# Substitutions in a nanobody against the Rho-binding antiterminator

The target, the Rho-binding antiterminator from Photobacterium damselae: MKEYQPIACQRYDYIEIACMHHYQLTVELLDGTVIQGQAIDTKIENKQEFLLLDVSSKKEDSIIQVRLDHIHQLTVTTPNPQFTHVTIVEKNE

The starting binder, a 121-residue nanobody (VHH): QVQLVETGGGLVQPGGSLRLSCTASGFAFQYYQMNWVRQAPGKGLEWLSSIGSSGSSTTYADSVKGRFTISRDNAKNTLYLQMNSLQPDDTAVYFCARDSEPGDIGELAYWGQGTQVTVSS

Computed backbone of the complex, before any changes:
Amino acid sequence: MKEYQPIACQRYDYIEIACMHHYQLTVELLDGTVIQGQAIDTKIENKQEFLLLDVSSKKEDSIIQVRLDHIHQLTVTTPNPQFTHVTIVEKNE
Amino acid sequence: QVQLVETGGGLVQPGGSLRLSCTASGFAFQYYQMNWVRQAPGKGLEWLSSIGSSGSSTTYADSVKGRFTISRDNAKNTLYLQMNSLQPDDTAVYFCARDSEPGDIGELAYWGQGTQVTVSS
């Protein structure tokens, strides 16, 4: 329902790094939903950009997409990452 | 492929109760907000209730608040609607629906086939 708002370019770089290295992430959304999964790629659909996460083993139906402007925080659980946690979109509270 | 299957509908007398179930498959159910919507004969769709991914956040339409209770069991991929104090006005086809993506509140993208609830003396 909310219109898509592109995230800041410097925040997008963290998304790209996570996808490049296929980091295991804990992703907290603005609505409080917490998703644990492996970063796979980004995708543009209907002028909106999404992070693709693999949230279970290798089944095709385990890939979910999360719109970038709904992501509050990323935490990396893969060992020795380039970053450990970052805020993507601040909460308005 | 996303599938939502509603069960538990039927014929009930005024004042009675029913419990609807919606079994989900083809997606990671635990990460999505889920919804109940109904359509009475000859009428448009009416949103009834939503429940957040963890089950701790619920909202209700004024028309059902206090009589209906939404819940979920993420281990069983199942959404529930407990309906109490049913009246003839509650006669409708009841659908469960999933939001389009995690965190995209209020955009209902996937729907079940519905289950008929008839409240009649």

The site is mostly β-strand, including target Thr33, Val34, Ile35, Glu45, Phe50, Ile64, Gln65 and Arg67. His70 lies in a helix, and Met1, Asp31 and Val55 lie in loops. Numbering is sequential along each chain, with no antibody scheme.

At the start, binder Tyr31 and Tyr32 in CDR1 cover hydrophobic side chains, and Ser53 in CDR2 hydrogen-bonds to target Thr33. In CDR3, Glu101 meets target Phe50 and Gln65, Pro102 meets target Ile35, and Asp104 meets target Met1 and His70.

Each trial modifies the best design so far, called the parent. All structures and binding outcomes here are computed, and none has been checked by experiment.

## 1. A28N and I105P

The A28N/I105P variant shows essentially unchanged predicted binding. In CDR1, Ala28 only grazes target Val55, whereas Asn28 hydrogen-bonds to target Glu60 and rests against Ile64. In CDR3, Pro105 keeps isoleucine's faint contact with target Met1 but loses that with Asp31. The added contacts bring no net benefit, so the starting design remains the parent.

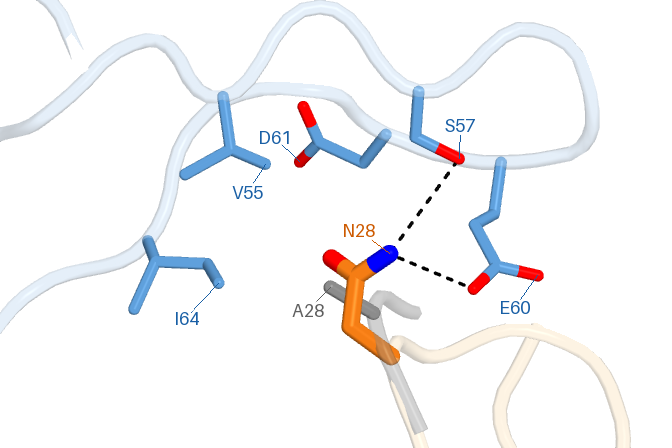
A28N near target Val55, Glu60 and Ile64, with the old side chain in gray, the new one in orange and target residues in blue. Throughout, dashed lines are the polar contacts of just the one model drawn; the text counts only contacts that most of the models share.

## 2. I105Y

Here is the prediction for I105Y: binding is about flat. Ile105 only brushes target Asp31, while tyrosine lies against it and forms a hydrogen bond. That bond may just repay the cost of removing water from the carboxylate. The substitution is not kept.

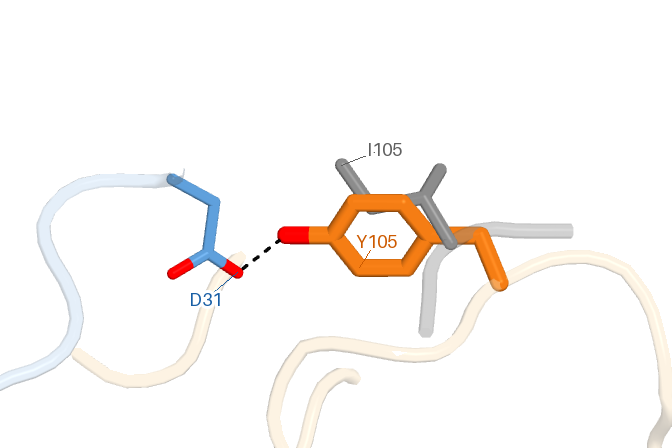
I105Y beside target Asp31.

## 3. E101Y and I105R

If E101Y/I105R is tested, it is expected to come out ahead of the parent. Tyr101 gives up glutamate's hydrogen bond to target Gln65 but still lies against Gln65 and Phe50, and an aromatic ring plausibly suits that phenylalanine better than a charge does. Arg105 hardly reaches target Met1, while binder Tyr31 and Pro102 gain contact with target Ile64. Neither substitution can be credited separately, and both carry forward.

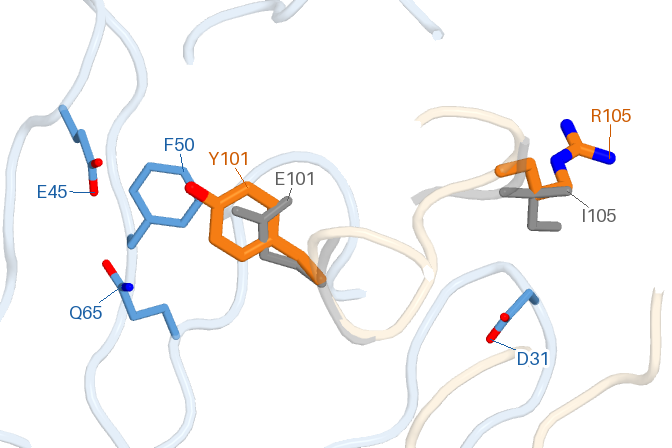
E101Y and I105R with target Asp31, Glu45, Phe50 and Gln65.

## 4. P102I and G103Y

In terms of predicted binding, P102I/G103Y is a large step backward from the parent. Pro102 sits against target Ile35 and Ile64, and Gly103 skims target Leu29, Asp31 and His70. The variant cannot be placed reliably on the target. Replacing both a rigid proline and a flexible glycine may upset the shape of CDR3.

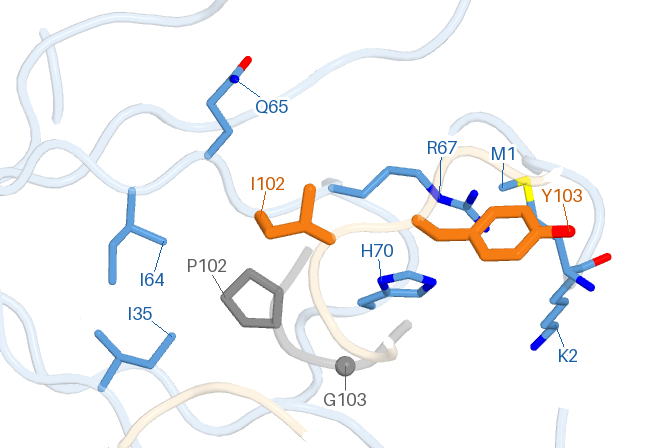
P102I and G103Y laid onto the parent's pose, with target Ile35, Ile64, Arg67 and His70.

## 5. S53R

The S53R variant shows much poorer predicted binding. The parent's Ser53 hydrogen-bonds to target Thr33, and with arginine no dependable binding mode emerges. A long, charged side chain probably cannot fit where a short hydroxyl meets the strand.

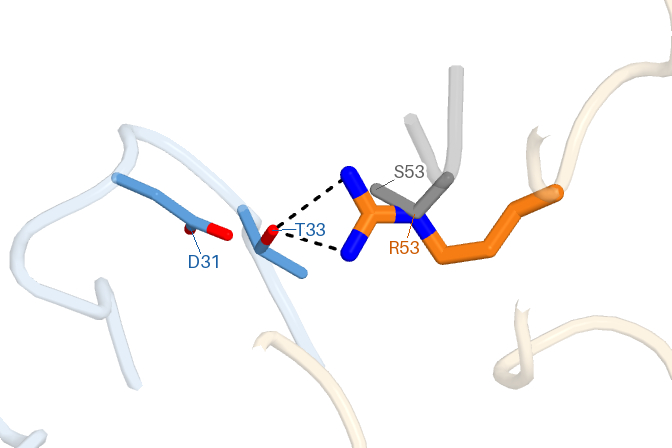
S53R near target Asp31 and Thr33.

## 6. S53G and P102E

Here is the call for S53G/P102E: predicted binding is sharply down. Glycine removes the hydroxyl available to target Thr33, and glutamate puts a charge where proline meets target Ile35 and Ile64. Either could be responsible, and the modelled complex is too uncertain to show new contacts.

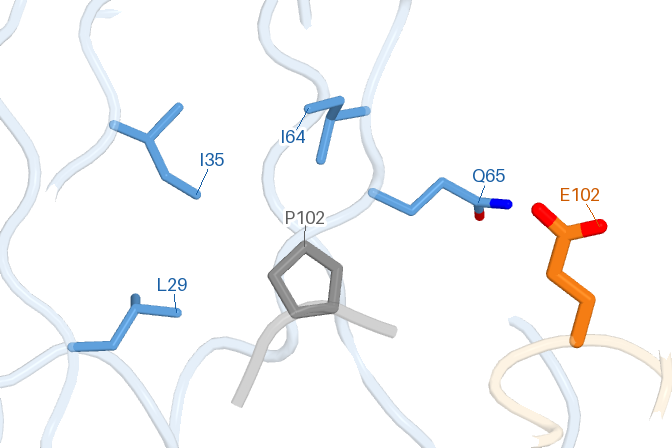
P102E laid onto the parent's pose, with target Leu29, Ile35, Ile64 and Gln65.

## 7. S100K and E107N

If tested, S100K/E107N is predicted to finish ahead of the parent. Neither serine nor lysine at CDR3 position 100 touches the target consistently, and Asn107 loses glutamate's contact with target Met1. However, binder Pro102 gains a backbone hydrogen bond to target His70.

The benefit may be indirect, through loop positioning or a more positive charge near the target's acidic residues. Both substitutions join the parent.

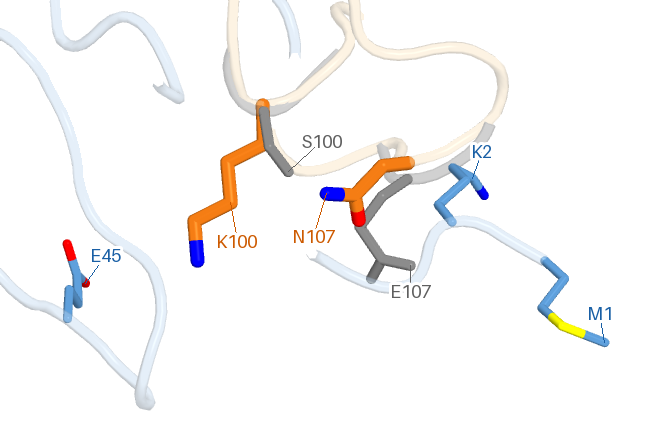
E107N and S100K with target Met1, Lys2 and Glu45.

## 8. D104P

For modelled binding, D104P is a major setback. In this parent, Asp104 makes only glancing contact with target Arg67 and His70, yet the proline variant has no trustworthy placement. Proline may distort the CDR3 backbone, and losing a negative charge near target Arg67 may add to the cost.

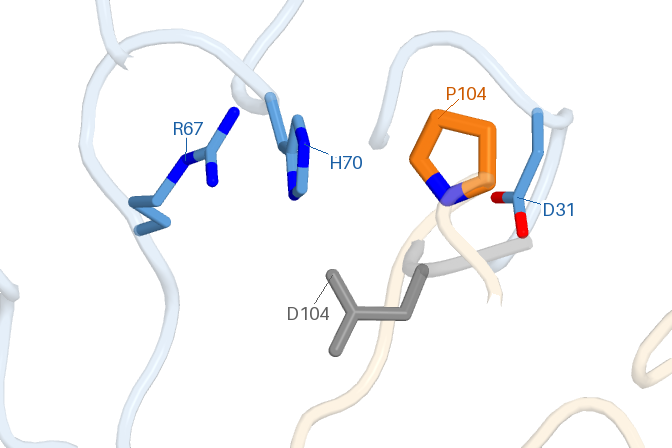
D104P near target Asp31, Arg67 and His70.

## 9. Y31F and D104N

The Y31F/D104N variant shows far poorer computed binding. The parent's Tyr31 covers target Thr33, Val34, Ile35, Val55 and Ile64. Phenylalanine removes only its hydroxyl, and Asn104 neutralizes the charge near target Arg67, but the variant finds no convincing position. Conservative substitutions can evidently be costly, though this pair leaves open which one matters.

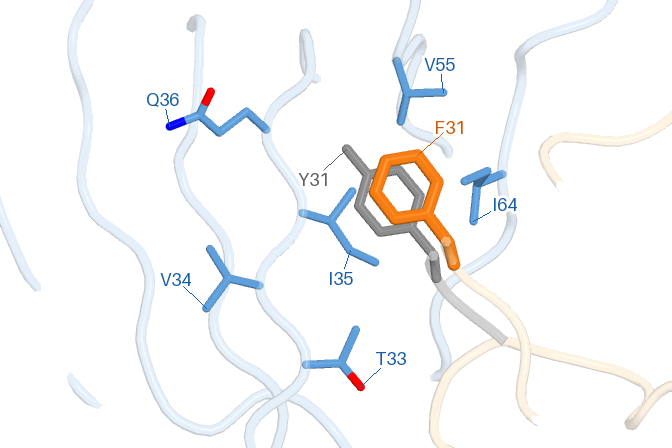
Y31F among target Thr33, Val34, Ile35, Val55 and Ile64.

## 10. G52S

The prediction for G52S is that binding stays roughly flat. Neither residue at this CDR2 position makes lasting contact with the target, and there seems to be room for a small side chain. The parent keeps Gly52.

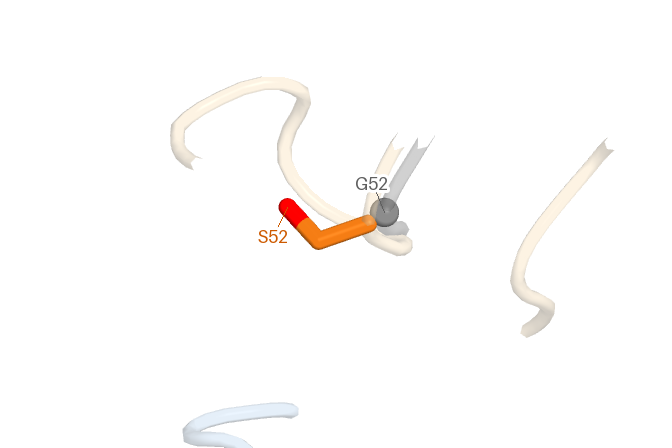
G52S, with no target residue close enough to be drawn.

## 11. P102A and G103K

If P102A/G103K is tested, it is expected to fall far behind the parent. Pro102 now combines contact with target Ile35 and Ile64 with a backbone hydrogen bond to target His70. The variant's position is too uncertain to assign contacts. Alanine offers less surface and rigidity, and lysine adds bulk near target Leu29 and His70, so either might disturb the fit.

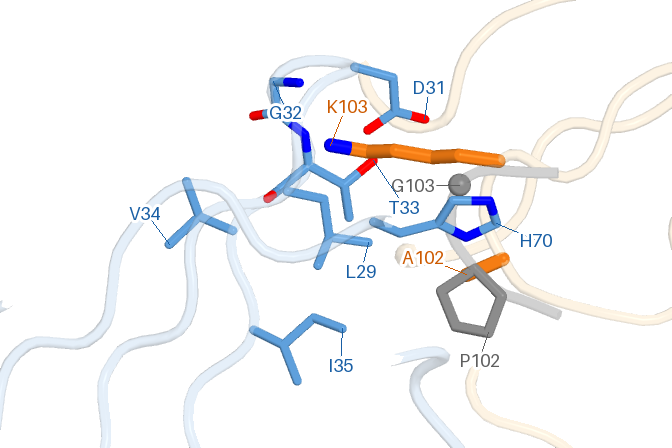
P102A and G103K laid onto the parent's pose, with target Leu29, Asp31, Ile35 and His70.

## 12. R105Q

In terms of predicted binding, R105Q is an improvement over the parent. Arg105 has no persistent partner on the target, whereas Gln105 lightly touches target Met1 and Asp31, and binder Asn107 now settles against Met1. The shorter, neutral side chain may sit more comfortably by the target's N-terminus, although such light contacts explain the gain only partly. Gln105 carries forward.

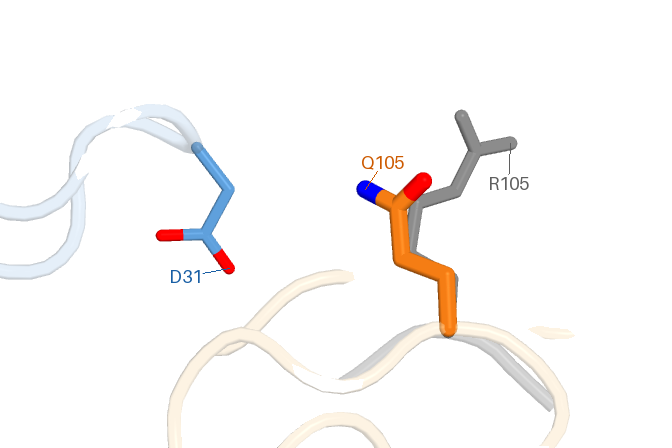
R105Q beside target Asp31.

## 13. D99M and Q105I

The D99M/Q105I variant shows much weaker binding in the prediction. Ile105 contacts target Lys2 and binder Lys100 gains a salt bridge with target Glu45, but Pro102 loses its backbone bond to target His70. Position 99 has no stable target contact before or after, so any effect there probably runs through CDR3's own structure.

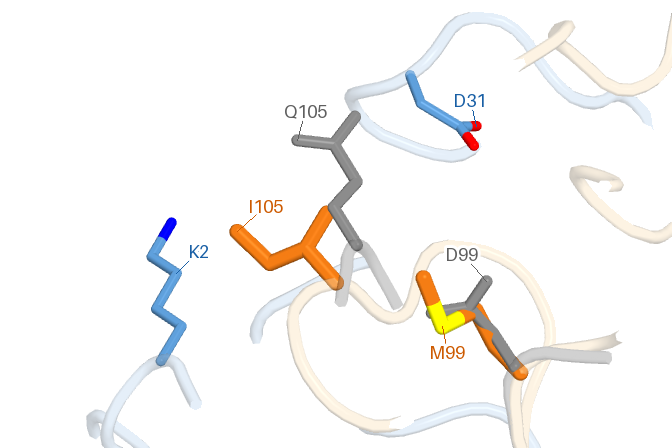
Q105I and D99M with target Lys2 and Asp31.

## 14. Y31A

Here is the call for Y31A: modelled binding is down a long way. Tyr31 spans target Thr33, Ile35 and Ile64, while alanine reaches only Ile35. A hydrogen bond that the current parent makes from Tyr101 to target Glu45 also disappears. This single substitution suggests that the large ring both covers the hydrophobic patch and helps orient the binder.

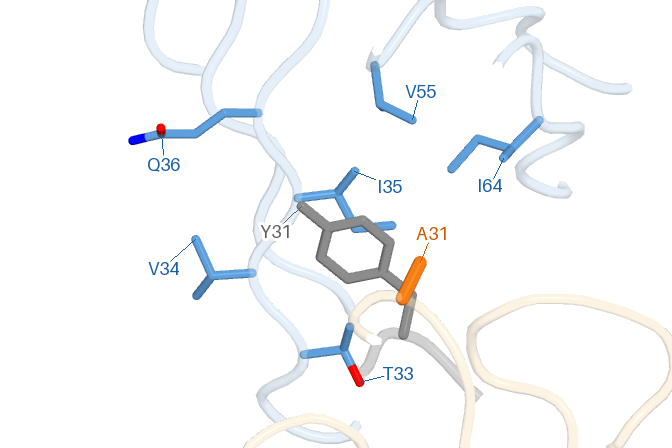
Y31A facing target Thr33, Ile35, Val55 and Ile64.

## 15. G26S and G103Q

Put to the test, G26S/G103Q is expected to trail the parent. Ser26 in CDR1 grazes target Asp61, just as glycine does. Gln103 contacts target Leu29, Leu30, Asp31 and His70, with hydrogen bonds to the backbone of Leu30 and Asp31, and binder Lys100 pairs with target Glu45.

Against that, Tyr31 leaves target Thr33, Pro102 loses its bond to target His70, and Asn107 leaves target Met1. Making room for glutamine may displace more useful interactions than it adds.

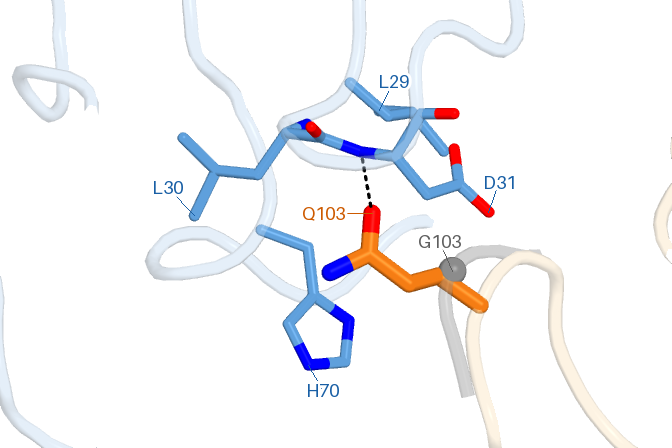
G103Q with target Leu29, Leu30, Asp31 and His70.

## 16. Y31I and K100N

In computed binding, Y31I/K100N is a big step back. Like alanine, Ile31 retains target Ile35 but loses Thr33 and Ile64, while Asn100 drops lysine's slight contact with target Asn46. The hydrogen bonds from Tyr101 to target Glu45 and from Pro102 to target His70 go too. Hydrophobicity without tyrosine's reach seems insufficient, although K100N may share the blame.

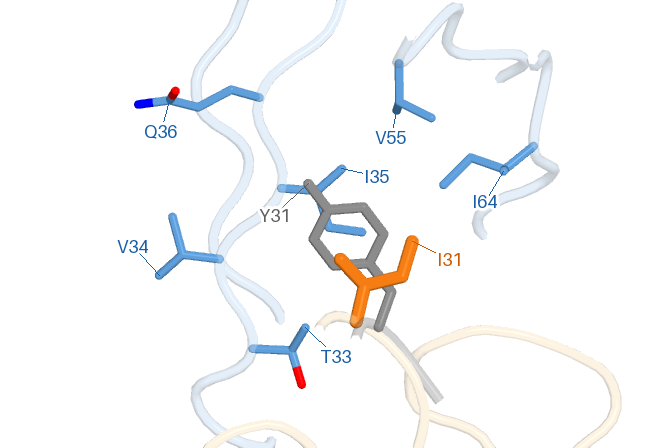
Y31I facing target Thr33, Ile35, Val55 and Ile64.

## 17. S53Q and Y101L

The S53Q/Y101L variant shows far poorer predicted binding. Gln53 still touches target Thr33 but no longer hydrogen-bonds to it. Leu101 keeps target Phe50, trades Gln65 for Arg67, and has no hydroxyl for Glu45. Binder Pro102 also loses its bond to target His70. New contacts, including a hydrogen bond from Gln105 to target Asp31, apparently fail to compensate.

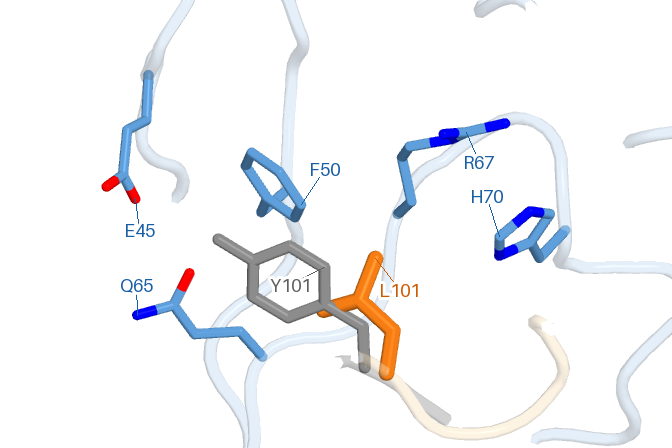
Y101L with target Glu45, Phe50, Gln65 and Arg67.

## 18. Y101E and G103R

The prediction for Y101E/G103R is that binding drops steeply. No reliable complex is available to inspect. Restoring Glu101 removes the ring from target Phe50 and could repel target Glu45, while Arg103 may crowd the space by target His70 that glycine leaves free.

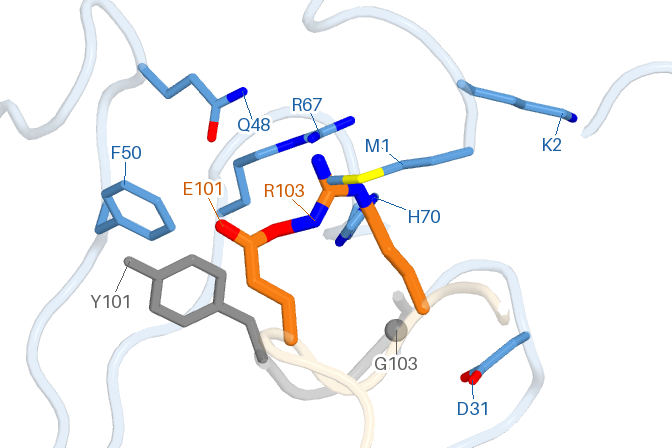
Y101E and G103R laid onto the parent's pose, with target Asp31, Phe50, Arg67 and His70.

## 19. D104S

If D104S is tested, it is predicted to come out behind the parent. Serine still brushes target His70 but no longer reaches Arg67. Elsewhere, Pro102 loses its bond to target His70, Ser53 sits less closely on target Thr33, and Asn107 leaves target Met1. Aspartate may help position the loop through attraction to Arg67, which would also fit the proline and asparagine variants.

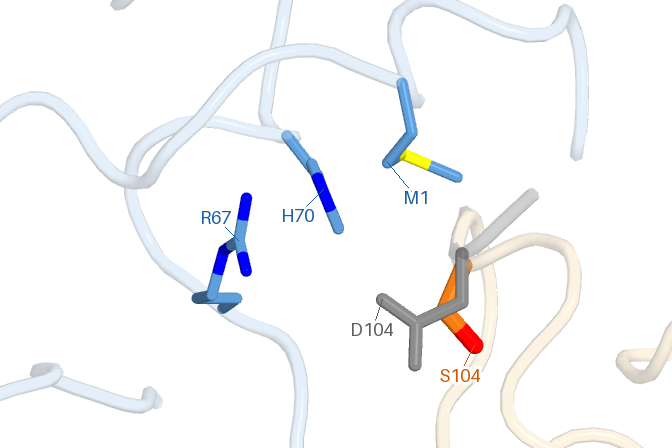
D104S near target Met1, Arg67 and His70.

## The best design and what the target favors

The best design comes from trial 12. It differs from the start by S100K, E101Y, I105Q and E107N and ranks far above it in predicted binding, with moderate confidence in the modelled interface.

Its sequence: QVQLVETGGGLVQPGGSLRLSCTASGFAFQYYQMNWVRQAPGKGLEWLSSIGSSGSSTTYADSVKGRFTISRDNAKNTLYLQMNSLQPDDTAVYFCARDKYPGDQGNLAYWGQGTQVTVSS

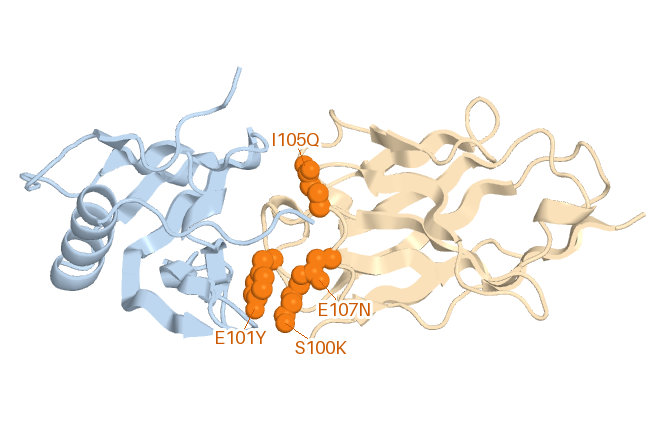
The whole final complex, with the target in pale blue, the binder in pale orange and side chains that differ from the start as orange spheres.

The predictions favor an interface carried by binder Tyr31, Ser53, Tyr101 and Pro102. Position 31 suits a large aromatic spanning target Thr33, Ile35 and Ile64, and position 53 a small hydroxyl for target Thr33. Tyr101 offers a ring to target Phe50 and a hydrogen bond to Glu45. Pro102 fits against target Ile35 and Ile64 while its backbone bonds to His70. The evidence for positions 101 and 102 comes only from paired substitutions.

Around this core, the predictions favor Gly103, an acidic residue at 104, glutamine over arginine at 105, and Lys100 together with Asn107. They argue against shrinking Tyr31, enlarging Ser53 or replacing residues in the Pro102–Gly103–Asp104 stretch, even when doing so adds contacts nearby.